# An antibody Fv against a HepT-like domain from Moorellaceae

The binder covers a surface made of a long helix near the target's C terminus, a neighbouring loop, and the start of the helix that follows that loop. Hydrophobic side chains and exposed backbone lie among charged residues. The target is a HepT-like domain-containing protein from Moorellaceae, and the sequence shown may be one domain of it.

Target: MKKKTGDDFYLDSVALNLHSFYTAIEKIFEMIADAVDQSKPLGENWHQALLQQMASEIKLIRPPVISKTTRDELDDYRGFRHVVRNVYAFHLSPAKIAPLVESLPELFRRLQVELEGFLEFLEADG

Starting Fv: VH: QVQLQQSGTELVMPGASVKMSCKASGYTSVEIEFHWVKQRPGQGLEWIGSIESFDGEISHNEKFKGKATLTVDESSSTAYMQLSSLTSEDSAVYFCSRGIPPYRIPDYWGQGTSVTVSS VL: DIVLTQSPAILSVSPGERVSFSCRASQNIGNYLHWYQQRTNESPRLIIKYRKVLASGIPSRFSGSGSGTDFTLSINSVESEDIADYYCQQSSSSTATFGGGTKLELK

The two are predicted to dock like this:
């Protein structure tokens, strides 16, 4: 991607990748809610409720899937995806995108470690 | 490799305070739980409390509330425990251990810090 | 508070024998029970997570079972390197309570 002449197209591409990242994580969380919790959030705010559910213990069923720190950081990506769905590229700015891009590698590594811990719990159930 | 390096042996007077450290290697990008565990000579393991490295959230064993103060410096991946109003009952080895939040399982352990409170 | 009671306090065995360690919780803790080994003058070492999942590098002669309030750690053929103190630990609550320990020694 050329930076100078393609800046608007570069920002759109980055925004779509950030959107795709969170959508993939959310699908994993939906699978856990369905298969393990047997209860998925309902209503207008179900995306945020699902994220909160993954950070919560369900007594005698499972520990939290992610830490509160990871939930809070993922919420920034969820909020960004909501803006992208409802506001087109005219309102996207580097200042809103850059923090998400900068934090993504560390967030992904942290999420991977936390999900691996959850898989160890699931192994004990089988 | 996971490594926890604890500060060295402490010889202290009754009534004093002591502050010990636990530095985690290679964890700058991953939040960890720092757990502190007391072991008196010839006795079992006693959980003191834990602190999360990023948000500083603390869990305490009620027995150690007021005795042990937990802090963390995220930038250096170093946890600290201060013991106050020391008595001979505080003479022990104090282990630091790490866990991955939110699971509360101490999975890797430091070498321990020996504290001796003189009589 | 959750109390973990380990029994017996001391197990004496000959090499090659099967041994079992008991841990009983004061309330239902689901599968949130973990086991640690501590050899003399060493730091504790996690050997089993979630009642039965072997930690990395732990020999298959170690196994765990139970749920709820009653849990068992077993070694199916004791080796000399297994001589140690063994502790259970719960993660069902915000505290990480340990049991009182069981000492494994050779006859």
């Amino acid at each position: 991607m050329k930076k100078k002449t393609g800046d608007d197209f570069y920002l759109d591409s980055v925004a779509l990748n950030l959107h795709s990242f969170y959508t993939a994580i959310e699908k994993i969380f939906e699978m856990i809610a369905d298969a393990v919790d047997q209860s998925k959030p309902l209503g207008e705010n179900w995306h945020q409720a699902l994220l909160q559910q993954m950070a919560s213990e369900i007594k005698l069923i499972r520990p939290p899937v992610i830490s509160k720190t990871t939930r809070d950081e993922l919420d920034d990506y969820r909020g960004f995806r909501h803006v992208v769905r409802n506001v087109y590229a005219f309102h996207l700015s580097p200042a809103k995108i850059a923090p998400l891009v900068e934090s993504l590698p560390e967030l992904f590594r942290r999420l991977q470690v936390e999900l691996e811990g959850f898989l160890e719990f699931l192994e004990a159930d089988g | 490799q996971v490594q926890l390096q604890q500060s060295g042996t402490e010889l202290v007077m009754p009534g004093a305070s002591v502050k010990m450290s636990c530095k985690a290697s290679g964890y700058t990008s991953v939040e960890i739980e720092f757990h502190w565990v007391k072991q008196r000579p010839g006795q079992g393991l006693e959980w003191i409390g834990s602190i999360e490295s990023f948000d500083g959230e603390i869990s305490h064993n009620e027995k150690f509330k007021g005795k042990a103060t937990l802090t963390v410096d995220e930038s250096s991946s170093t946890a600290y425990m201060q013991l106050s109003s020391l008595t001979s009952e505080d003479s022990a080895v104090y282990f630091c251990s790490r866990g991955i939040p939110p699971y509360r399982i101490p999975d890797y352990w430091g070498q321990g810090t020996s504290v001796t409170v003189s009589s | 508070d959750i109390v973990l009671t380990q029994s017996p306090a001391i197990l004496s065995v000959s090499p090659g024998e099967r041994v079992s360690f008991s841990c009983r919780a004061s309330q239902n803790i689901g599968n949130y029970l973990h086991w640690y080994q501590q050899r003399t003058n060493e730091s504790p070492r996690l050997i089993i997570k979630y009642r039965k999942v072997l930690a990395s590098g732990i020999p298959s002669r170690f196994s765990g079972s139970g749920s709820g309030t009653d849990f068992t750690l077993s070694i199916n053929s004791v080796e000399s390197e297994d001589i140690a103190d063994y502790y259970c630990q719960q993660s069902s609550s915000s505290t990480a309570t340990f049991g009182g320990g069981t000492k494994l020694e050779l006859k």

None of these binders has been made or assayed, so all structures and binding effects are predictions. Binder residues carry HC (heavy chain) or LC (light chain) and are numbered sequentially along each chain, without an antibody numbering scheme. Unprefixed residues belong to the target. Each variant is built on and compared with the template, the best design so far.

## The light chain at the end of the long helix

LC Y50F removes the hydroxyl from a CDR-L2 tyrosine that packs on E120, F121 and A124. Against the template, it likely loses on binding. The variant yields no reliable pose. The hydroxyl may matter, although the tyrosine's contacts include no hydrogen bond that would explain why.

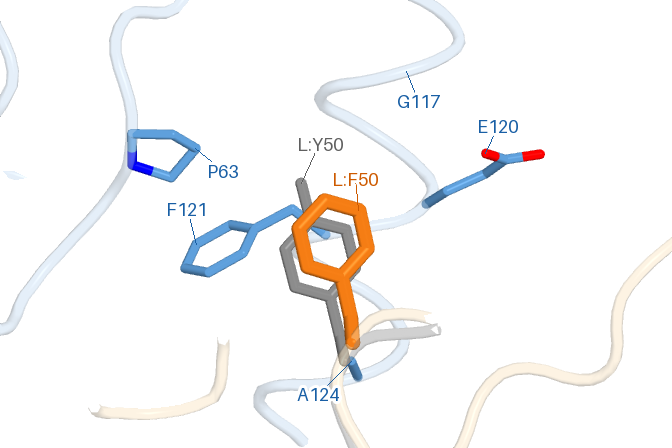
LC Y50F near target E120, F121 and A124, with the old side chain in gray, the new one in orange and target residues in blue. Here and below, any dashes link polar atoms that lie close in one sampled model; the text goes by what most predictions agree on, which may be fewer bonds.

LC V53T replaces a methyl with a hydroxyl in a CDR-L2 valine resting on E123 and A124. The predicted interaction with the target suffers. Again the binder cannot be placed with confidence. Since the two side chains have similar shapes, added polarity is a plausible cause.

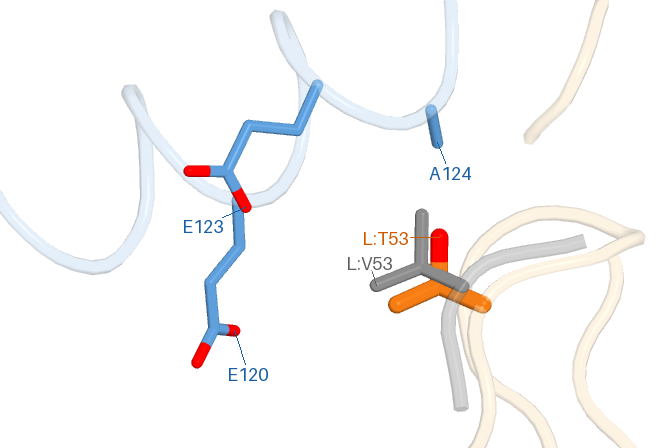
LC V53T beside target E123 and A124.

LC N31T alters a CDR-L1 asparagine that hydrogen-bonds to D125. The substitution is likely an improvement and enters the template. Threonine only grazes F121 and D125, so the contacts do not explain the gain, but the hydrogen bond appears dispensable.

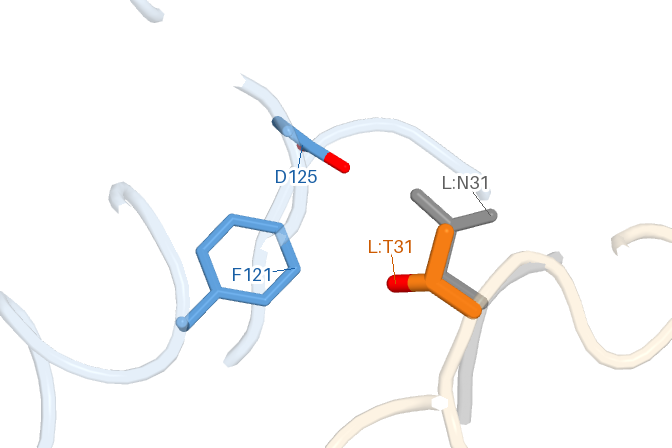
LC N31T beside target F121 and D125.

## The heavy chain across the loop and helix

HC P101A replaces a CDR-H3 proline that packs on S67. According to the structural model, it increases binding, and it is carried forward. Alanine makes only light contact with S67 and E114, but elsewhere the HC S29 backbone gains a hydrogen bond to R110, and HC R104 forms a salt bridge with target E57. Removing the proline ring may let CDR-H3 settle into a better position.

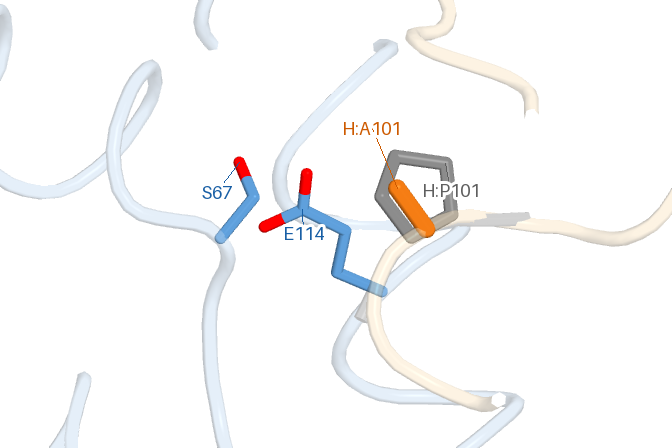
HC P101A near target S67 and E114.

HC V30I enlarges a CDR-H1 valine that lies against V113. It likely ties with the template on binding and is not adopted. Isoleucine meets the same residue, and its extra carbon finds no new partner.

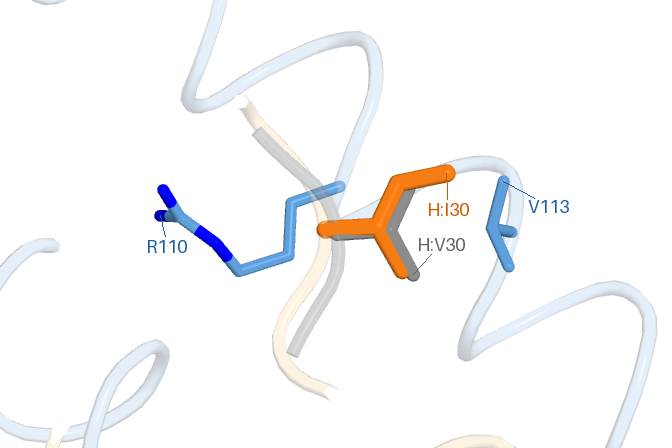
HC V30I near target R110 and V113.

HC Y103L changes a CDR-H3 tyrosine that packs on P63, G117 and F118 and hydrogen-bonds to the backbone of V65, E114 and F118. The modelled interaction weakens, and the template stands. Leucine retains only G117, and LC Y50 loses its packing on E120. A shorter, branched side chain probably cannot span the space between loop and helix.

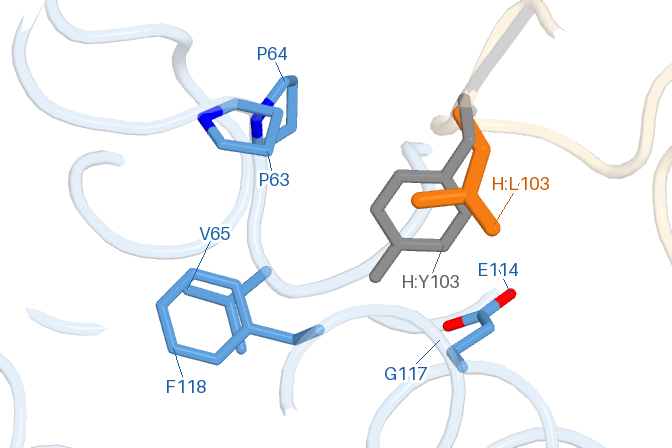
HC Y103L among target P63, V65, E114, G117 and F118.

## The light chain from helix tip to loop

LC R51T shortens a CDR-L2 arginine that hydrogen-bonds to the A124 backbone. It is likely a setback and is dropped. Threonine makes no lasting contact, LC K49 loses its packing on E120, and LC K52 loses its hydrogen bond to the G126 backbone. The heavy chain gains a hydrogen bond to S67 and salt bridges to K68, which apparently do not compensate. Arginine's reach and charge probably suit the exposed carbonyls at the helix end.

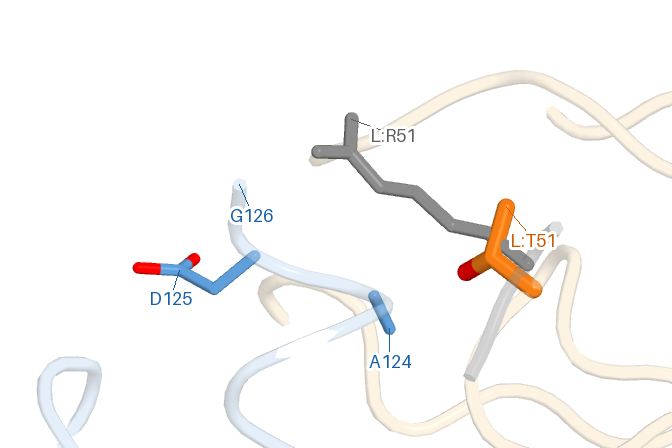
LC R51T near target A124, D125 and G126.

LC Y32F removes the hydroxyl from a CDR-L1 tyrosine that packs on P63 and F121. The model indicates stronger binding, and the substitution joins the template. Phenylalanine keeps both contacts and adds L60 and R62. The less polar ring seems to fit more closely against this largely hydrophobic patch.

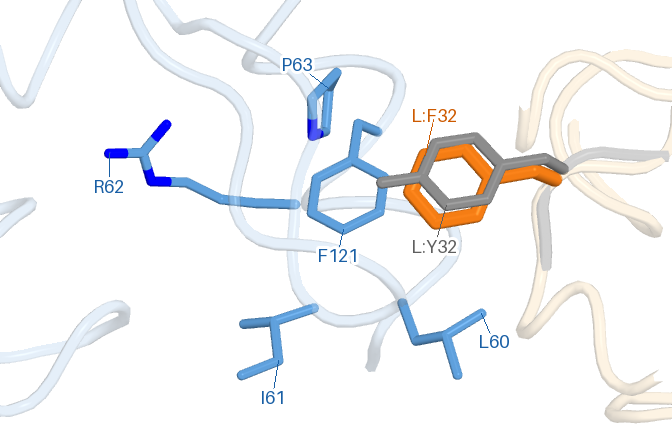
LC Y32F among target L60, R62, P63 and F121.

LC S92G deletes a CDR-L3 side chain that brushes target E57 and L60. Against the template, predicted binding is about level, so serine stays. Glycine has no consistent contact, and HC S29 loses a hydrogen bond to R109. Neither interaction appears to contribute much.

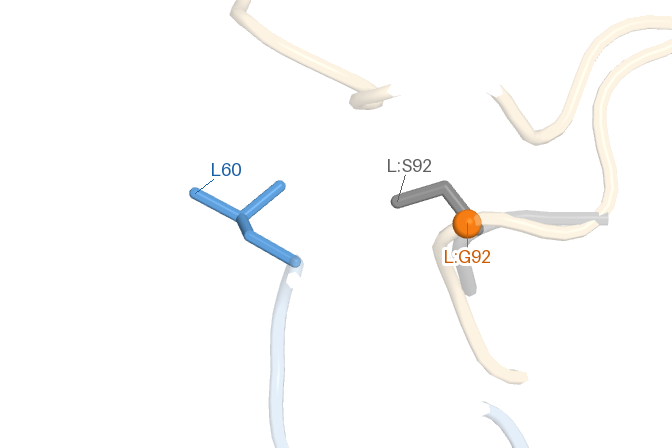
LC S92G near target L60.

LC N28W puts a large aromatic side chain in place of a CDR-L1 asparagine that packs on L60. The interaction is predicted to suffer, and the variant is set aside. Tryptophan still reaches only L60, while HC P102 loses contact with S67. The bulk may shift the binder without adding useful packing.

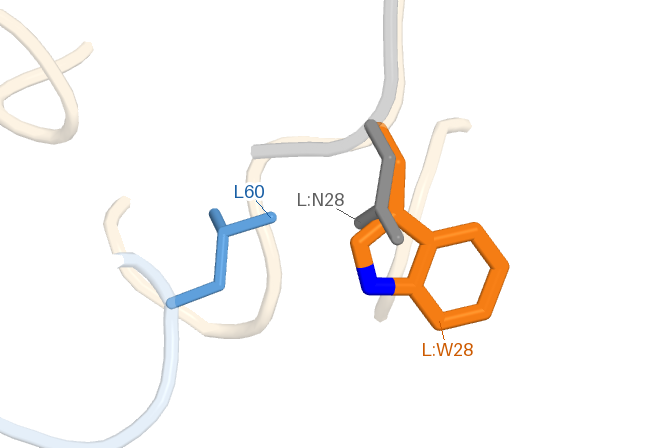
LC N28W beside target L60.

## CDR-H3 and CDR-H1 along the helix

HC Y103F removes the hydroxyl from the tyrosine that packs on P63, G117 and F118 and bonds to the V65, E114 and F118 backbone. This is likely an improvement, and it is kept. Phenylalanine forms none of those hydrogen bonds but preserves the packing and extends it to E114. Together with the leucine variant, this suggests that the aromatic ring is what counts. The hydroxyl's bonds may not repay the cost of removing it from water.

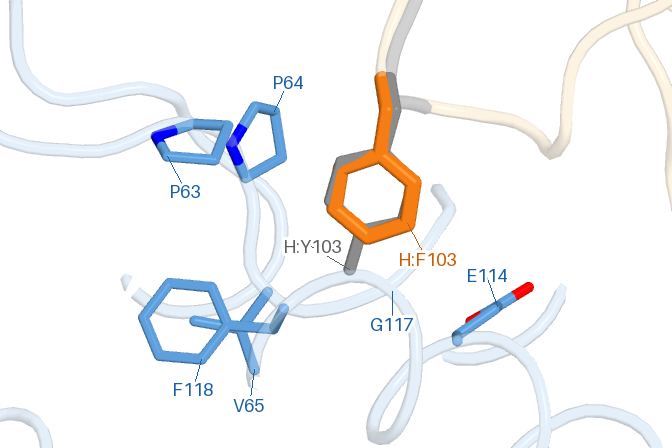
HC Y103F among target P63, V65, E114, G117 and F118.

HC S29D adds a negative charge in CDR-H1, where serine packs on E106 and its backbone hydrogen-bonds to R110. According to the model, binding is essentially unaffected, and the template is unchanged. Aspartate packs on E106 and R109 and forms a salt bridge with the arginine. Repulsion from nearby E106 may cancel that benefit.

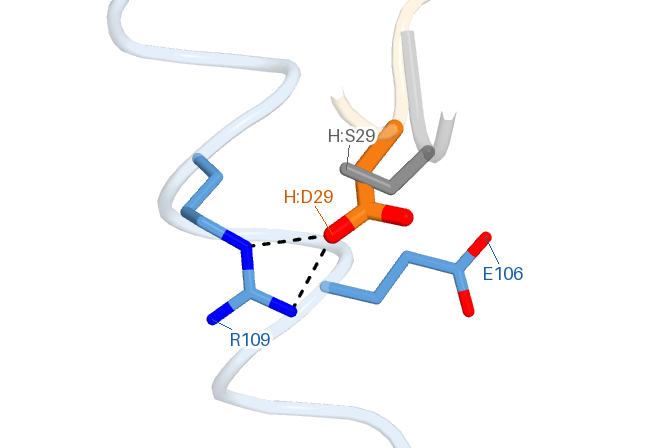
HC S29D beside target E106 and R109.

## The light chain around L60 and F121

LC G30A adds a methyl to a CDR-L1 glycine that is in marginal contact with L60. It likely ties with the template and is not retained. Alanine packs on L60, and the heavy chain gains contacts with K68 and T69, including a salt bridge. These additions seem too peripheral to matter much.

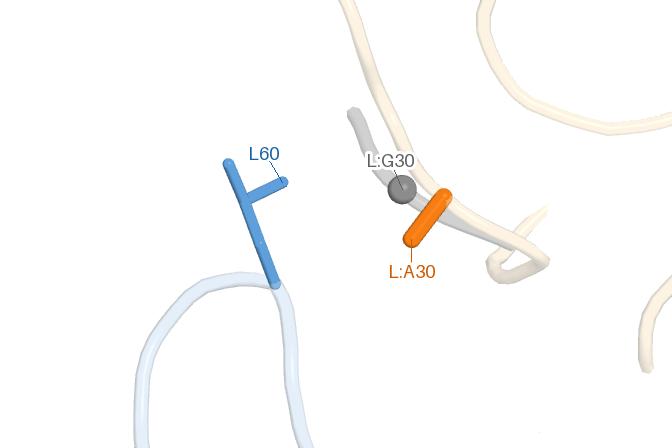
LC G30A beside target L60.

LC Y50Q replaces the tyrosine on E120, F121 and A124 with a flexible amide. The predicted interaction suffers severely, and tyrosine remains. Glutamine keeps F121 and A124 but loses E120. The HC I100 contact with V113, the LC N28 contact with L60 and the HC R104 salt bridge also disappear, while the heavy chain gains contacts at S67 and K68. Since phenylalanine also fares worse, this position probably needs both ring and hydroxyl.

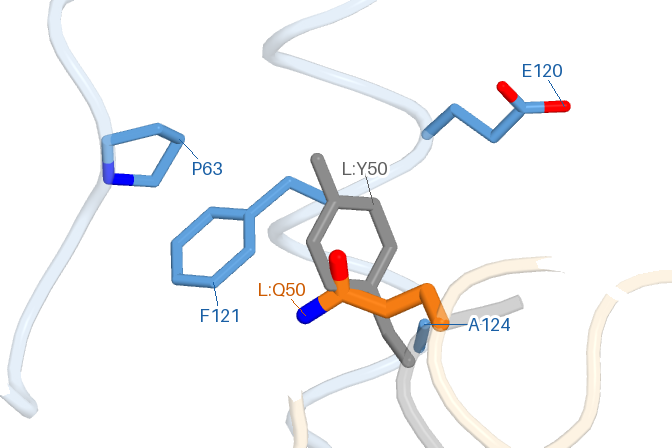
LC Y50Q near target E120, F121 and A124.

## The assembled interface

The best design is LC N31T + HC P101A + LC Y32F + HC Y103F. It is predicted to bind far better than the starting Fv, with moderate confidence in the modelled interface.

Final Fv: VH: QVQLQQSGTELVMPGASVKMSCKASGYTSVEIEFHWVKQRPGQGLEWIGSIESFDGEISHNEKFKGKATLTVDESSSTAYMQLSSLTSEDSAVYFCSRGIAPFRIPDYWGQGTSVTVSS VL: DIVLTQSPAILSVSPGERVSFSCRASQNIGTFLHWYQQRTNESPRLIIKYRKVLASGIPSRFSGSGSGTDFTLSINSVESEDIADYYCQQSSSSTATFGGGTKLELK

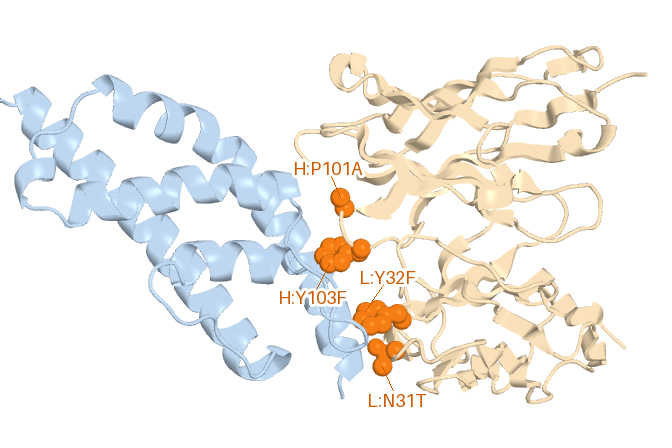
The final complex, with the target in pale blue, the binder in pale orange and the side chains that differ from the start as orange spheres.

The predictions favor an aromatic core that bridges the target's loop and long helix. Phenylalanine suits both HC 103, against P63, E114, G117 and F118, and LC 32, against L60, R62, P63 and F121. At the helix end, they favor tyrosine at LC 50, a long basic side chain at LC 51 and nonpolar valine at LC 53. Alanine is preferred to proline at HC 101, and threonine to asparagine at LC 31.

They weigh against trading the HC 103 ring for leucine, replacing LC Y50 with phenylalanine or glutamine, putting threonine at LC 51 or LC 53, and adding tryptophan's bulk at LC 28. Small changes at HC 29, HC 30, LC 30 and LC 92 make little predicted difference. Overall, the models reward close aromatic packing on this target more reliably than extra hydrogen bonds or salt bridges at its edges.